# Substitutions in a minibinder against a Microbacterium SH3b domain-containing protein

The starting design was a 69-residue helical minibinder against an SH3b domain-containing protein from Microbacterium. All structures were modeled, so every binding effect is a prediction, not a measurement.

Target: MVPSVPDATTVDPAYQLQANLVVTAYKICTGLNGYRTKLGALPESLTVSDDGRISGPGGTLSVVLPAYMRISYVPNAPDGTAYVTVADSESGMAMSCVKSGEQGWIANN

Starting binder: QFLPFSPEDKLILIIYLLRQGKSEKSIEQIKSILKSISKEDIEEIKEEAKEDLGLDDPEIWKIIEELLQ

Backbone model:
């Protein structure tokens, strides 16, 4: 019997790095949505611990930041938006998501 | 570093790829990812319909279900 086609996550190392970045950024942004829902506001700041835990004053997100990734967080731009950028030092790729009111995030180049 | 992706993570990747556009290459990637998710897991995630992950969007599910055929 011929084995089934391998899934896309095992075919190309560069694809795996991109997929890890997308999933990580998505989870950070959904975690920030959860933080806002539970606490009534986005966190004023984020701190990343040595083991990759991402915390605001009111709690820690469930996603863990890989050691080769960095985040940049702007919680209150003048127009009332918030954004976070997640960057991957191994690939040089970055993704941002924008949060404005109840609008969902948009992952982008 | 390269951890196994959960079925939910795989669907997140599919949503990302669909939002980038329906190129021939991205559709092939989406179909490959879908083959790695059991039908039972897909139905469970659809029923949960997590809103903040975009998994409650009927237009996304219409496309995903067409690709499963």
């Amino acid at each position: 019997m011929v084995p089934s086609v391998p899934d896309a996550t095992t075919v190309d190392p560069a694809y795996q790095l991109q997929a890890n970045l997308v999933v990580t950024a998505y989870k950070i942004c959904t975690g920030l949505n959860g933080y806002r829902t539970k606490l009534g506001a986005l966190p004023e700041s984020l701190t990343v611990s040595d083991d990759g835990r991402i915390s605001g004053p009111g709690g820690t997100l469930s996603v863990v930041l890989p050691a080769y990734m960095r985040i940049s967080y702007v919680p209150n731009a003048p127009d009332g938006t918030a954004y976070v950028t997640v960057a991957d030092s191994e690939s040089g790729m970055a993704m941002s998501c924008v949060k404005s009111g109840e609008q969902g995030w948009i992952a982008n180049n | 570093q390269f951890l196994p992706f959960s079925p939910e993570d795989k669907l997140i990747l599919i949503i990302y790829l669909l939002r980038q556009g329906k190129s021939e290459k991205s559709i092939e990637q989406i179909k490959s990812i879908l083959k790695s998710i059991s039908k039972e897991d897909i139905e469970e995630i659809k029923e949960e319909a997590k809103e903040d992950l975009g998994l409650d969007d009927p237009e996304i599910w219409k496309i995903i279900e067409e690709l499963l055929q």

The binder's first helix lay against a target helix. Binder Ile12, Leu13 and Tyr16 covered target Ala19, Val22, Val23 and Tyr26, while binder Asp9 formed a salt bridge with target Lys27. Binder Phe2 and Phe5 rested near target Asn20, and binder Leu53 met target Tyr26. Each round altered the binder, starting from the current lead.

## Round 1: phenylalanine 5 to leucine, tyrosine 16 to tryptophan, glycine 54 to glutamate

This variant outperformed the start by a wide margin in silico and became the current lead. In a shifted pose, Trp16 traded tyrosine's hydrogen bond to target Gln18 for broader packing that reached Ile106. Glu54 gained a hydrogen bond to target Asn33 and a salt bridge with Lys99, while Leu5 kept only target Thr9. The gains plausibly outweighed the losses, though no substitution was isolated.

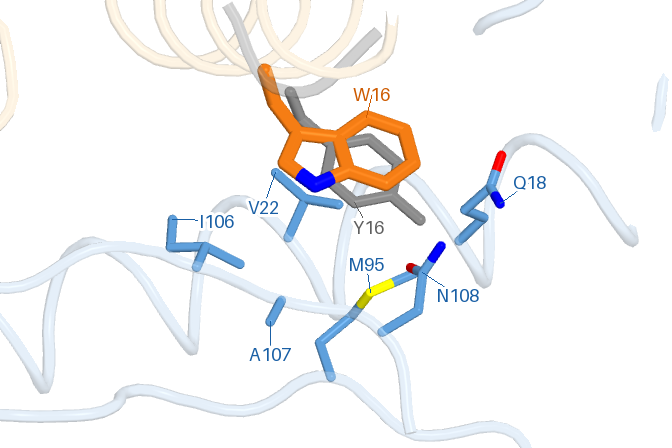
Binder tyrosine 16 to tryptophan near target Gln18, Val22 and Met95, with old side chain gray, new orange and target blue. Only one of the repeated predictions is pictured each time, with dashes for its possible hydrogen bonds; the text goes by what most predictions agree on, which may be fewer bonds.

## Round 2: glutamine 1 to serine, glutamate 24 to lysine, aspartate 52 to asparagine

The trio underperformed the current lead in silico. Asp52 had hydrogen-bonded to target Tyr26; neutral Asn52, a weaker acceptor, only grazed Thr30, a possible cause. Binder positions 1 and 24 made little or no contact.

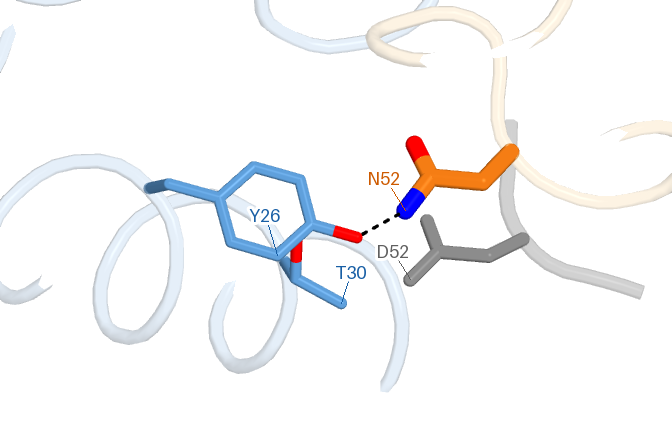
Binder aspartate 52 to asparagine near target Tyr26 and Thr30.

## Round 3: lysine 10 to arginine, leucine 13 to valine, leucine 55 to alanine

These substitutions underperformed badly in silico, yielding no reliable pose. Leu13 had covered target Tyr15 and Ala19, and Leu55 target Tyr26, so shortening both may have removed hydrophobic support.

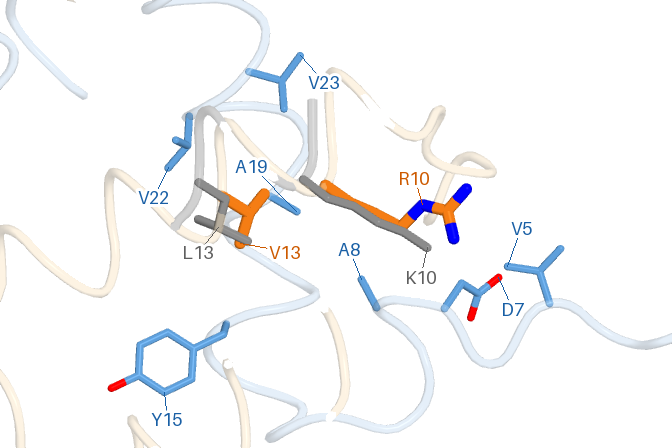
Binder leucine 13 to valine and lysine 10 to arginine near target Asp7, Tyr15 and Ala19.

## Round 4: lysine 35 to arginine, leucine 53 to phenylalanine, leucine 55 to phenylalanine

In silico, the variant underperformed. Arg35 and Phe53 made no stable contact, Phe55 only brushed target Tyr26, and binder Asp52 lost its hydrogen bond there. The bulkier rings perhaps fitted poorly around this loop.

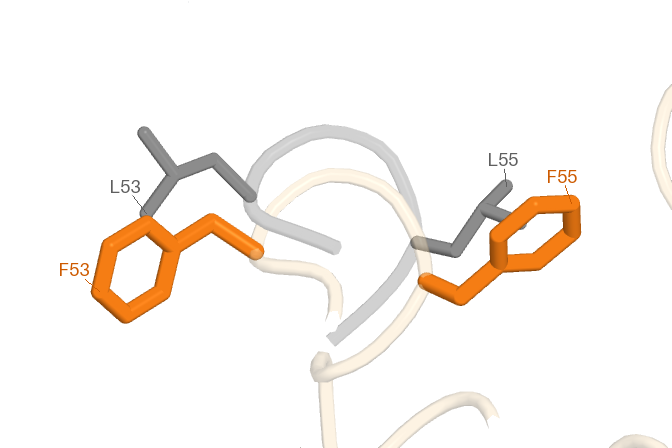
Binder leucines 53 and 55 to phenylalanine, with the old binder overlaid on the new pose.

## Round 5: phenylalanine 2 to leucine, isoleucine 12 to arginine, aspartate 52 to glutamate

This set underperformed severely in silico, with no dependable pose. Ile12 had rested on target Val23 and Tyr26, where arginine would bring a charge onto a nonpolar patch. Binder Phe2's packing and Asp52's hydrogen bond were also at stake.

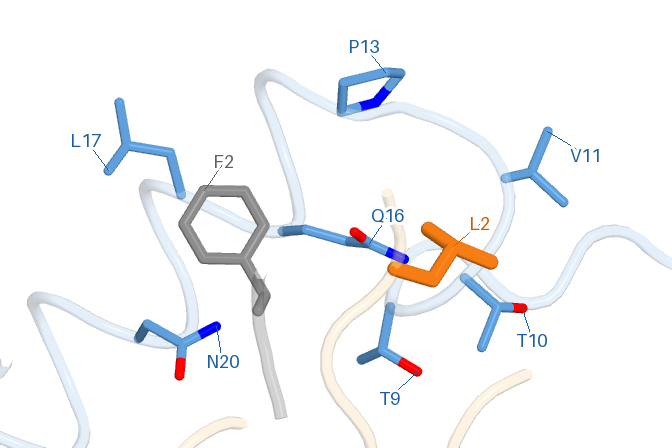
Binder phenylalanine 2 to leucine, overlaid on the earlier pose, near target Gln16 and Leu17.

## Round 6: phenylalanine 2 to isoleucine, glutamine 29 to leucine, glutamate 54 to arginine

The result greatly underperformed in silico, and its placement was uncertain. Glu54 had paired with target Lys99, which arginine might repel, although the other two substitutions could have contributed.

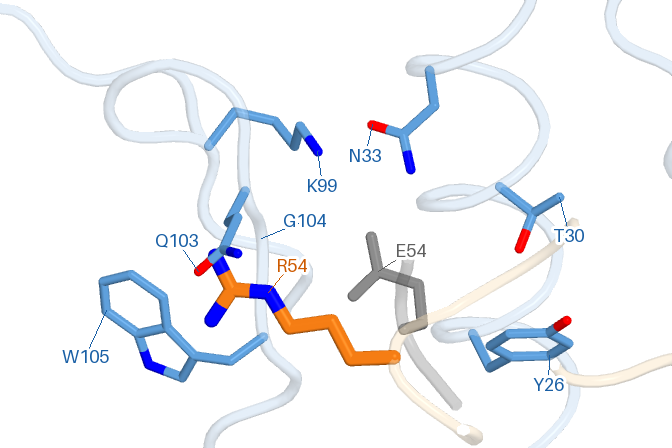
Binder glutamate 54 to arginine, overlaid on the earlier pose, near target Asn33 and Lys99.

## Round 7: proline 4 to glycine

Glycine outperformed proline in silico and was carried forward. Neither held a target contact, but the pose shifted: binder Phe2 left target Leu17 and Tyr68 for Val11 and Ala19, and binder Leu3 gained a backbone hydrogen bond to target Gln16. Added flexibility probably let the N-terminal loop resettle.

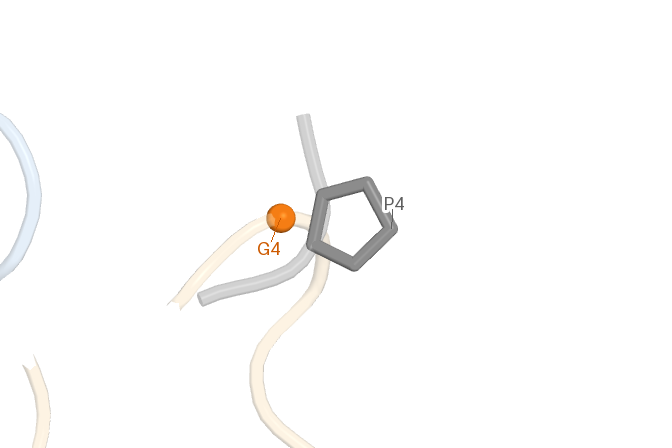
Binder proline 4 to glycine, with no target residue close enough to draw.

## Round 8: phenylalanine 2 to leucine

Leucine roughly matched the current lead in silico and was not kept. It retained target Val11, Gln16 and Ala19 and added Tyr15, suggesting that this pose needed no aromatic ring here.

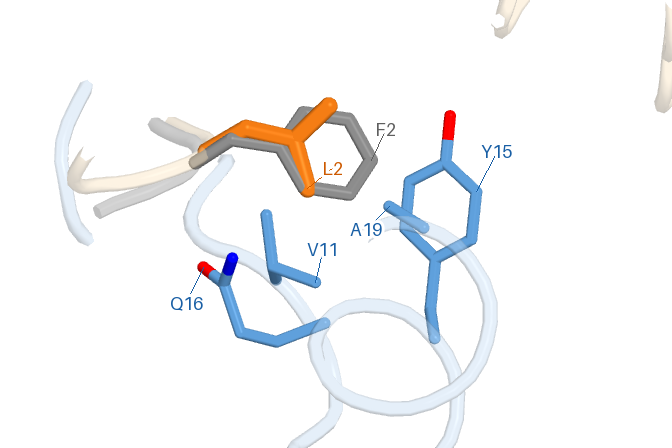
Binder phenylalanine 2 to leucine near target Val11, Tyr15, Gln16 and Ala19.

## Round 9: glutamine 1 to serine, tryptophan 16 to tyrosine, proline 58 to glutamate

Together these underperformed sharply in silico. Tyr16 kept target Val22 and Met95 but lost Gln18 and Ile106, consistent with a smaller ring covering less surface. Ser1 lost target Thr9, and position 58 stayed off the interface.

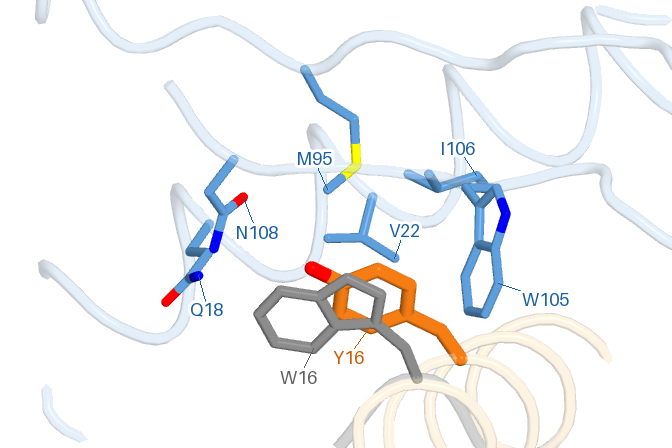
Binder tryptophan 16 to tyrosine near target Gln18, Val22, Met95 and Ile106.

## Round 10: phenylalanine 2 to leucine, leucine 3 to lysine, glutamine 29 to arginine

The combination outperformed the current lead in silico and replaced it. Arg29 lay against target Tyr15, which glutamine had only grazed, and Lys3 preserved the backbone bond to target Gln16. Since Leu2 alone had been neutral, arginine's affinity for aromatic rings was a plausible contributor to the predicted gain.

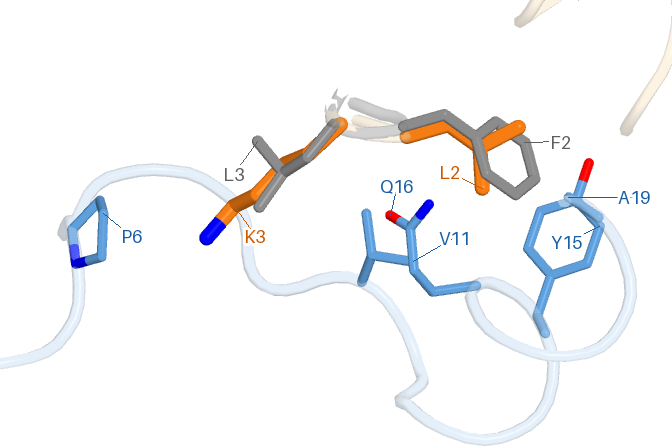
Binder phenylalanine 2 to leucine and leucine 3 to lysine near target Tyr15, Gln16 and Ala19.

## Round 11: glutamine 1 to serine, isoleucine 15 to phenylalanine, glutamate 28 to arginine

This variant outperformed in silico, becoming the current lead. Ser1 formed a backbone-to-backbone hydrogen bond with target Thr9, and binder Leu53 gained a backbone bond to target Tyr26. Phe15 and Arg28 made no stable contact, so any effect of theirs was probably indirect.

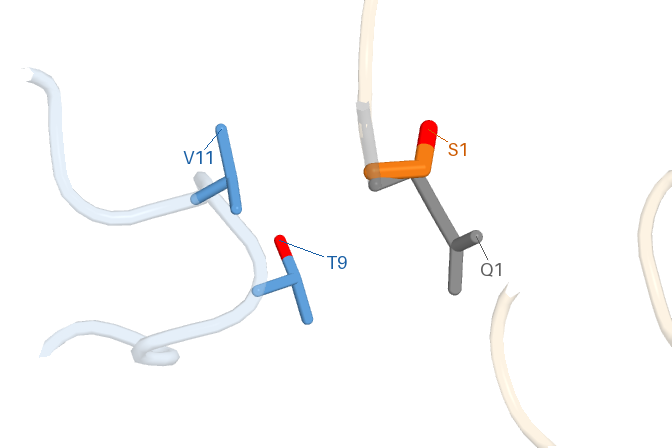
Binder glutamine 1 to serine near target Thr9 and Val11.

## Round 12: leucine 2 to histidine, leucine 13 to tyrosine, leucine 55 to isoleucine

The design underperformed heavily in silico. Tyr13 gained a hydrogen bond to target Gln18, but the pose shifted, His2 kept only target Gln16, and Ile55 left target Tyr26. Lost nonpolar packing apparently outweighed the new contacts.

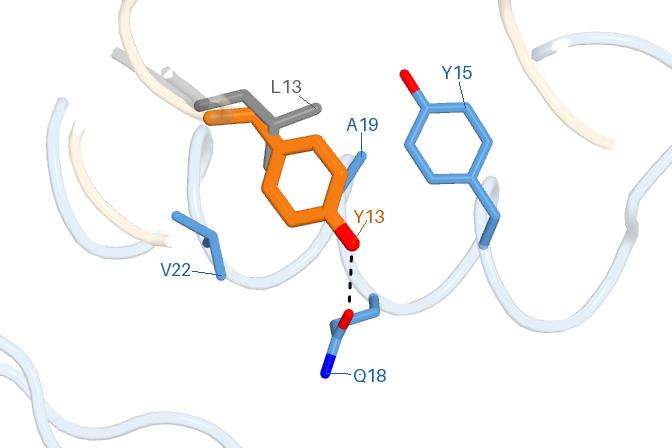
Binder leucine 13 to tyrosine near target Tyr15, Gln18, Ala19 and Val22.

## Round 13: serine 1 to tyrosine, leucine 2 to arginine, tryptophan 16 to histidine

These changes underperformed by a large margin in silico. The pose moved, and binder residues 1 to 3 lost their hold. Smaller, more polar His16 kept only target Val22, so two anchors seemed to weaken together.

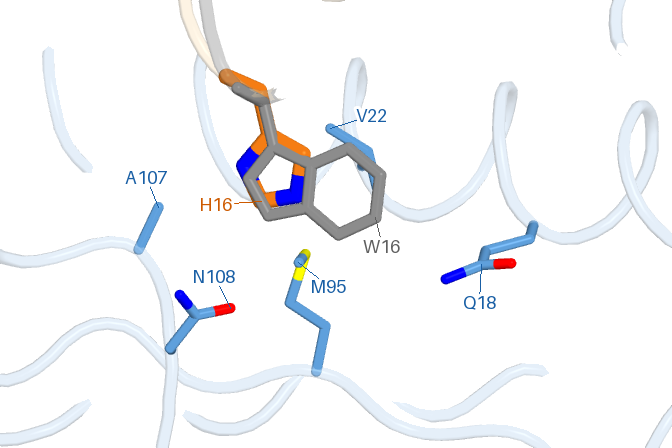
Binder tryptophan 16 to histidine near target Gln18, Val22 and Met95.

## Round 14: tryptophan 16 to tyrosine, leucine 53 to lysine, leucine 68 to isoleucine

The current lead outperformed this variant in silico. Tyr16 exchanged target Gln18 for Trp105, and Lys53 lost the backbone bond to target Tyr26; either could have mattered. Binder position 68 stayed off the interface.

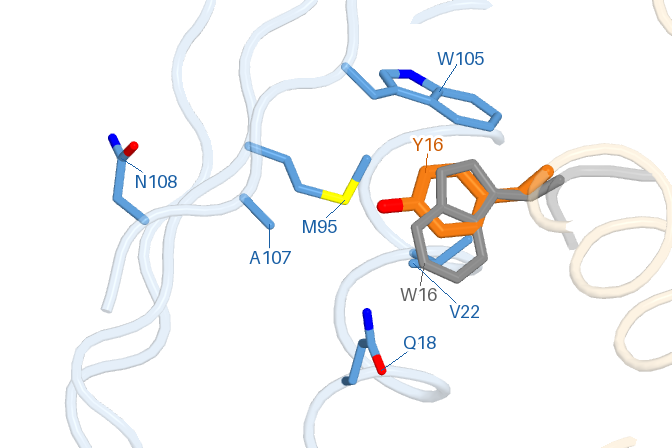
Binder tryptophan 16 to tyrosine near target Gln18, Val22, Met95 and Trp105.

## Round 15: leucine 5 to phenylalanine, leucine 13 to valine, aspartate 52 to asparagine

This grouping underperformed in silico. Phe5 packed more closely on target Ala19, Asn20 and Val23, but shorter Val13 lost target Val22, and binder Leu2 lost target Val11 and Gln16. The larger ring may have disturbed the N-terminal loop.

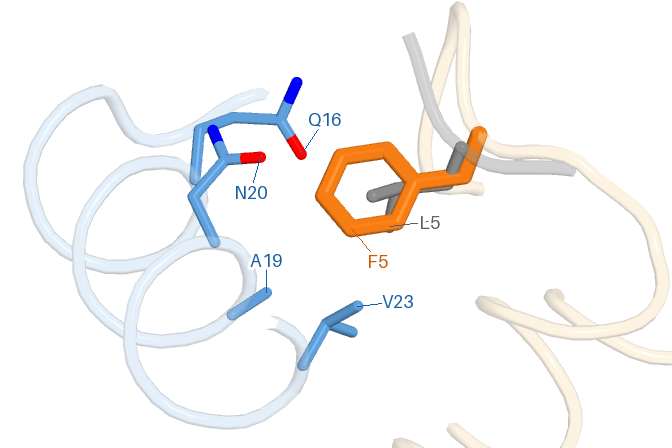
Binder leucine 5 to phenylalanine near target Ala19, Asn20 and Val23.

## Round 16: leucine 13 to isoleucine, glutamate 54 to proline, leucine 55 to alanine

In silico, these underperformed markedly. Ile13 kept its packing and added target Val23, but binder residues 53 to 55 lost their bonds and packing at target Tyr26, Thr30 and Asn33. That loop was the likelier cause, as proline lacks both a carboxylate and a backbone NH.

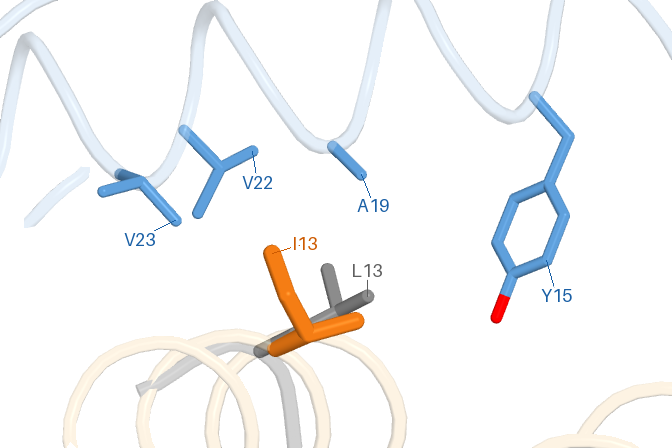
Binder leucine 13 to isoleucine near target Ala19, Val22 and Val23.

## Round 17: leucine 2 to methionine, leucine 13 to valine, glutamate 54 to glutamine

The substitutions underperformed in silico. Met2 lost target Val11 and Ala19, Val13 lost target Val22, and Gln54 kept only the backbone bond to target Tyr26. Several modest losses probably added up.

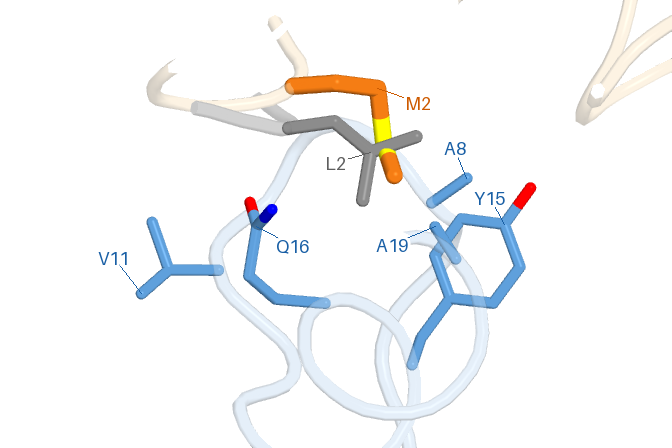
Binder leucine 2 to methionine near target Val11, Tyr15, Gln16 and Ala19.

## Round 18: leucine 2 to isoleucine, aspartate 9 to leucine, glutamate 54 to glutamine

This variant underperformed substantially in silico. Leu9 could not form the salt bridge with target Lys27, and Ile2 lost target Val11 and Gln16. In the shifted pose, Gln54 bonded to the backbone of target Trp105 and Ala107, apparently without compensating.

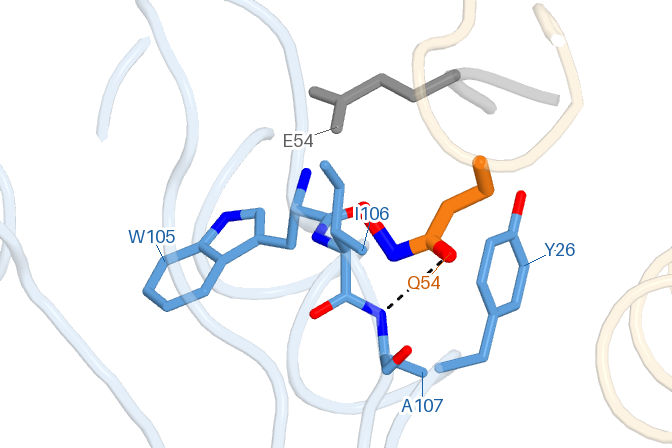
Binder glutamate 54 to glutamine near target Tyr26, Trp105 and Ala107, with the old binder overlaid on the new pose.

## The final design and the target's preferences

The best design came from round 11 and also carried the substitutions of rounds 1, 7 and 10. It far outperformed the start in silico, with a confidently predicted interface.

Final binder: SLKGLSPEDKLILIFWLLRQGKSEKSIRRIKSILKSISKEDIEEIKEEAKEDLELDDPEIWKIIEELLQ

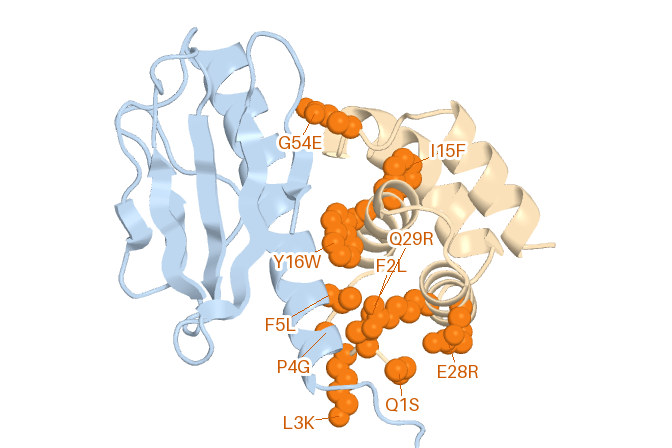
The final complex, target pale blue and binder pale orange, with changed side chains as orange spheres.

The predictions favored a nonpolar binder face along the target helix: Ile12 on target Val23 and Tyr26, Leu13 on target Ala19 and Val22, and a large ring, Trp16, on target Gln18, Val22 and Met95. Around it, they favored acidic Asp9 opposite target Lys27, Arg29 on target Tyr15, and Glu54 bonding to target Asn33, flanked by Leu53 and Leu55 at target Tyr26. They also favored a flexible N-terminus, with Gly4, leucine or phenylalanine at position 2, and backbone bonds to target Thr9 and Gln16.

They disfavored smaller rings at binder position 16, charged or polar residues at 2 and 12, replacing the leucines at 13, 53 and 55, and removing the acids at 9 and 54. Only Gly4 showed a benefit in isolation, so most of these preferences remain inferences from grouped substitutions.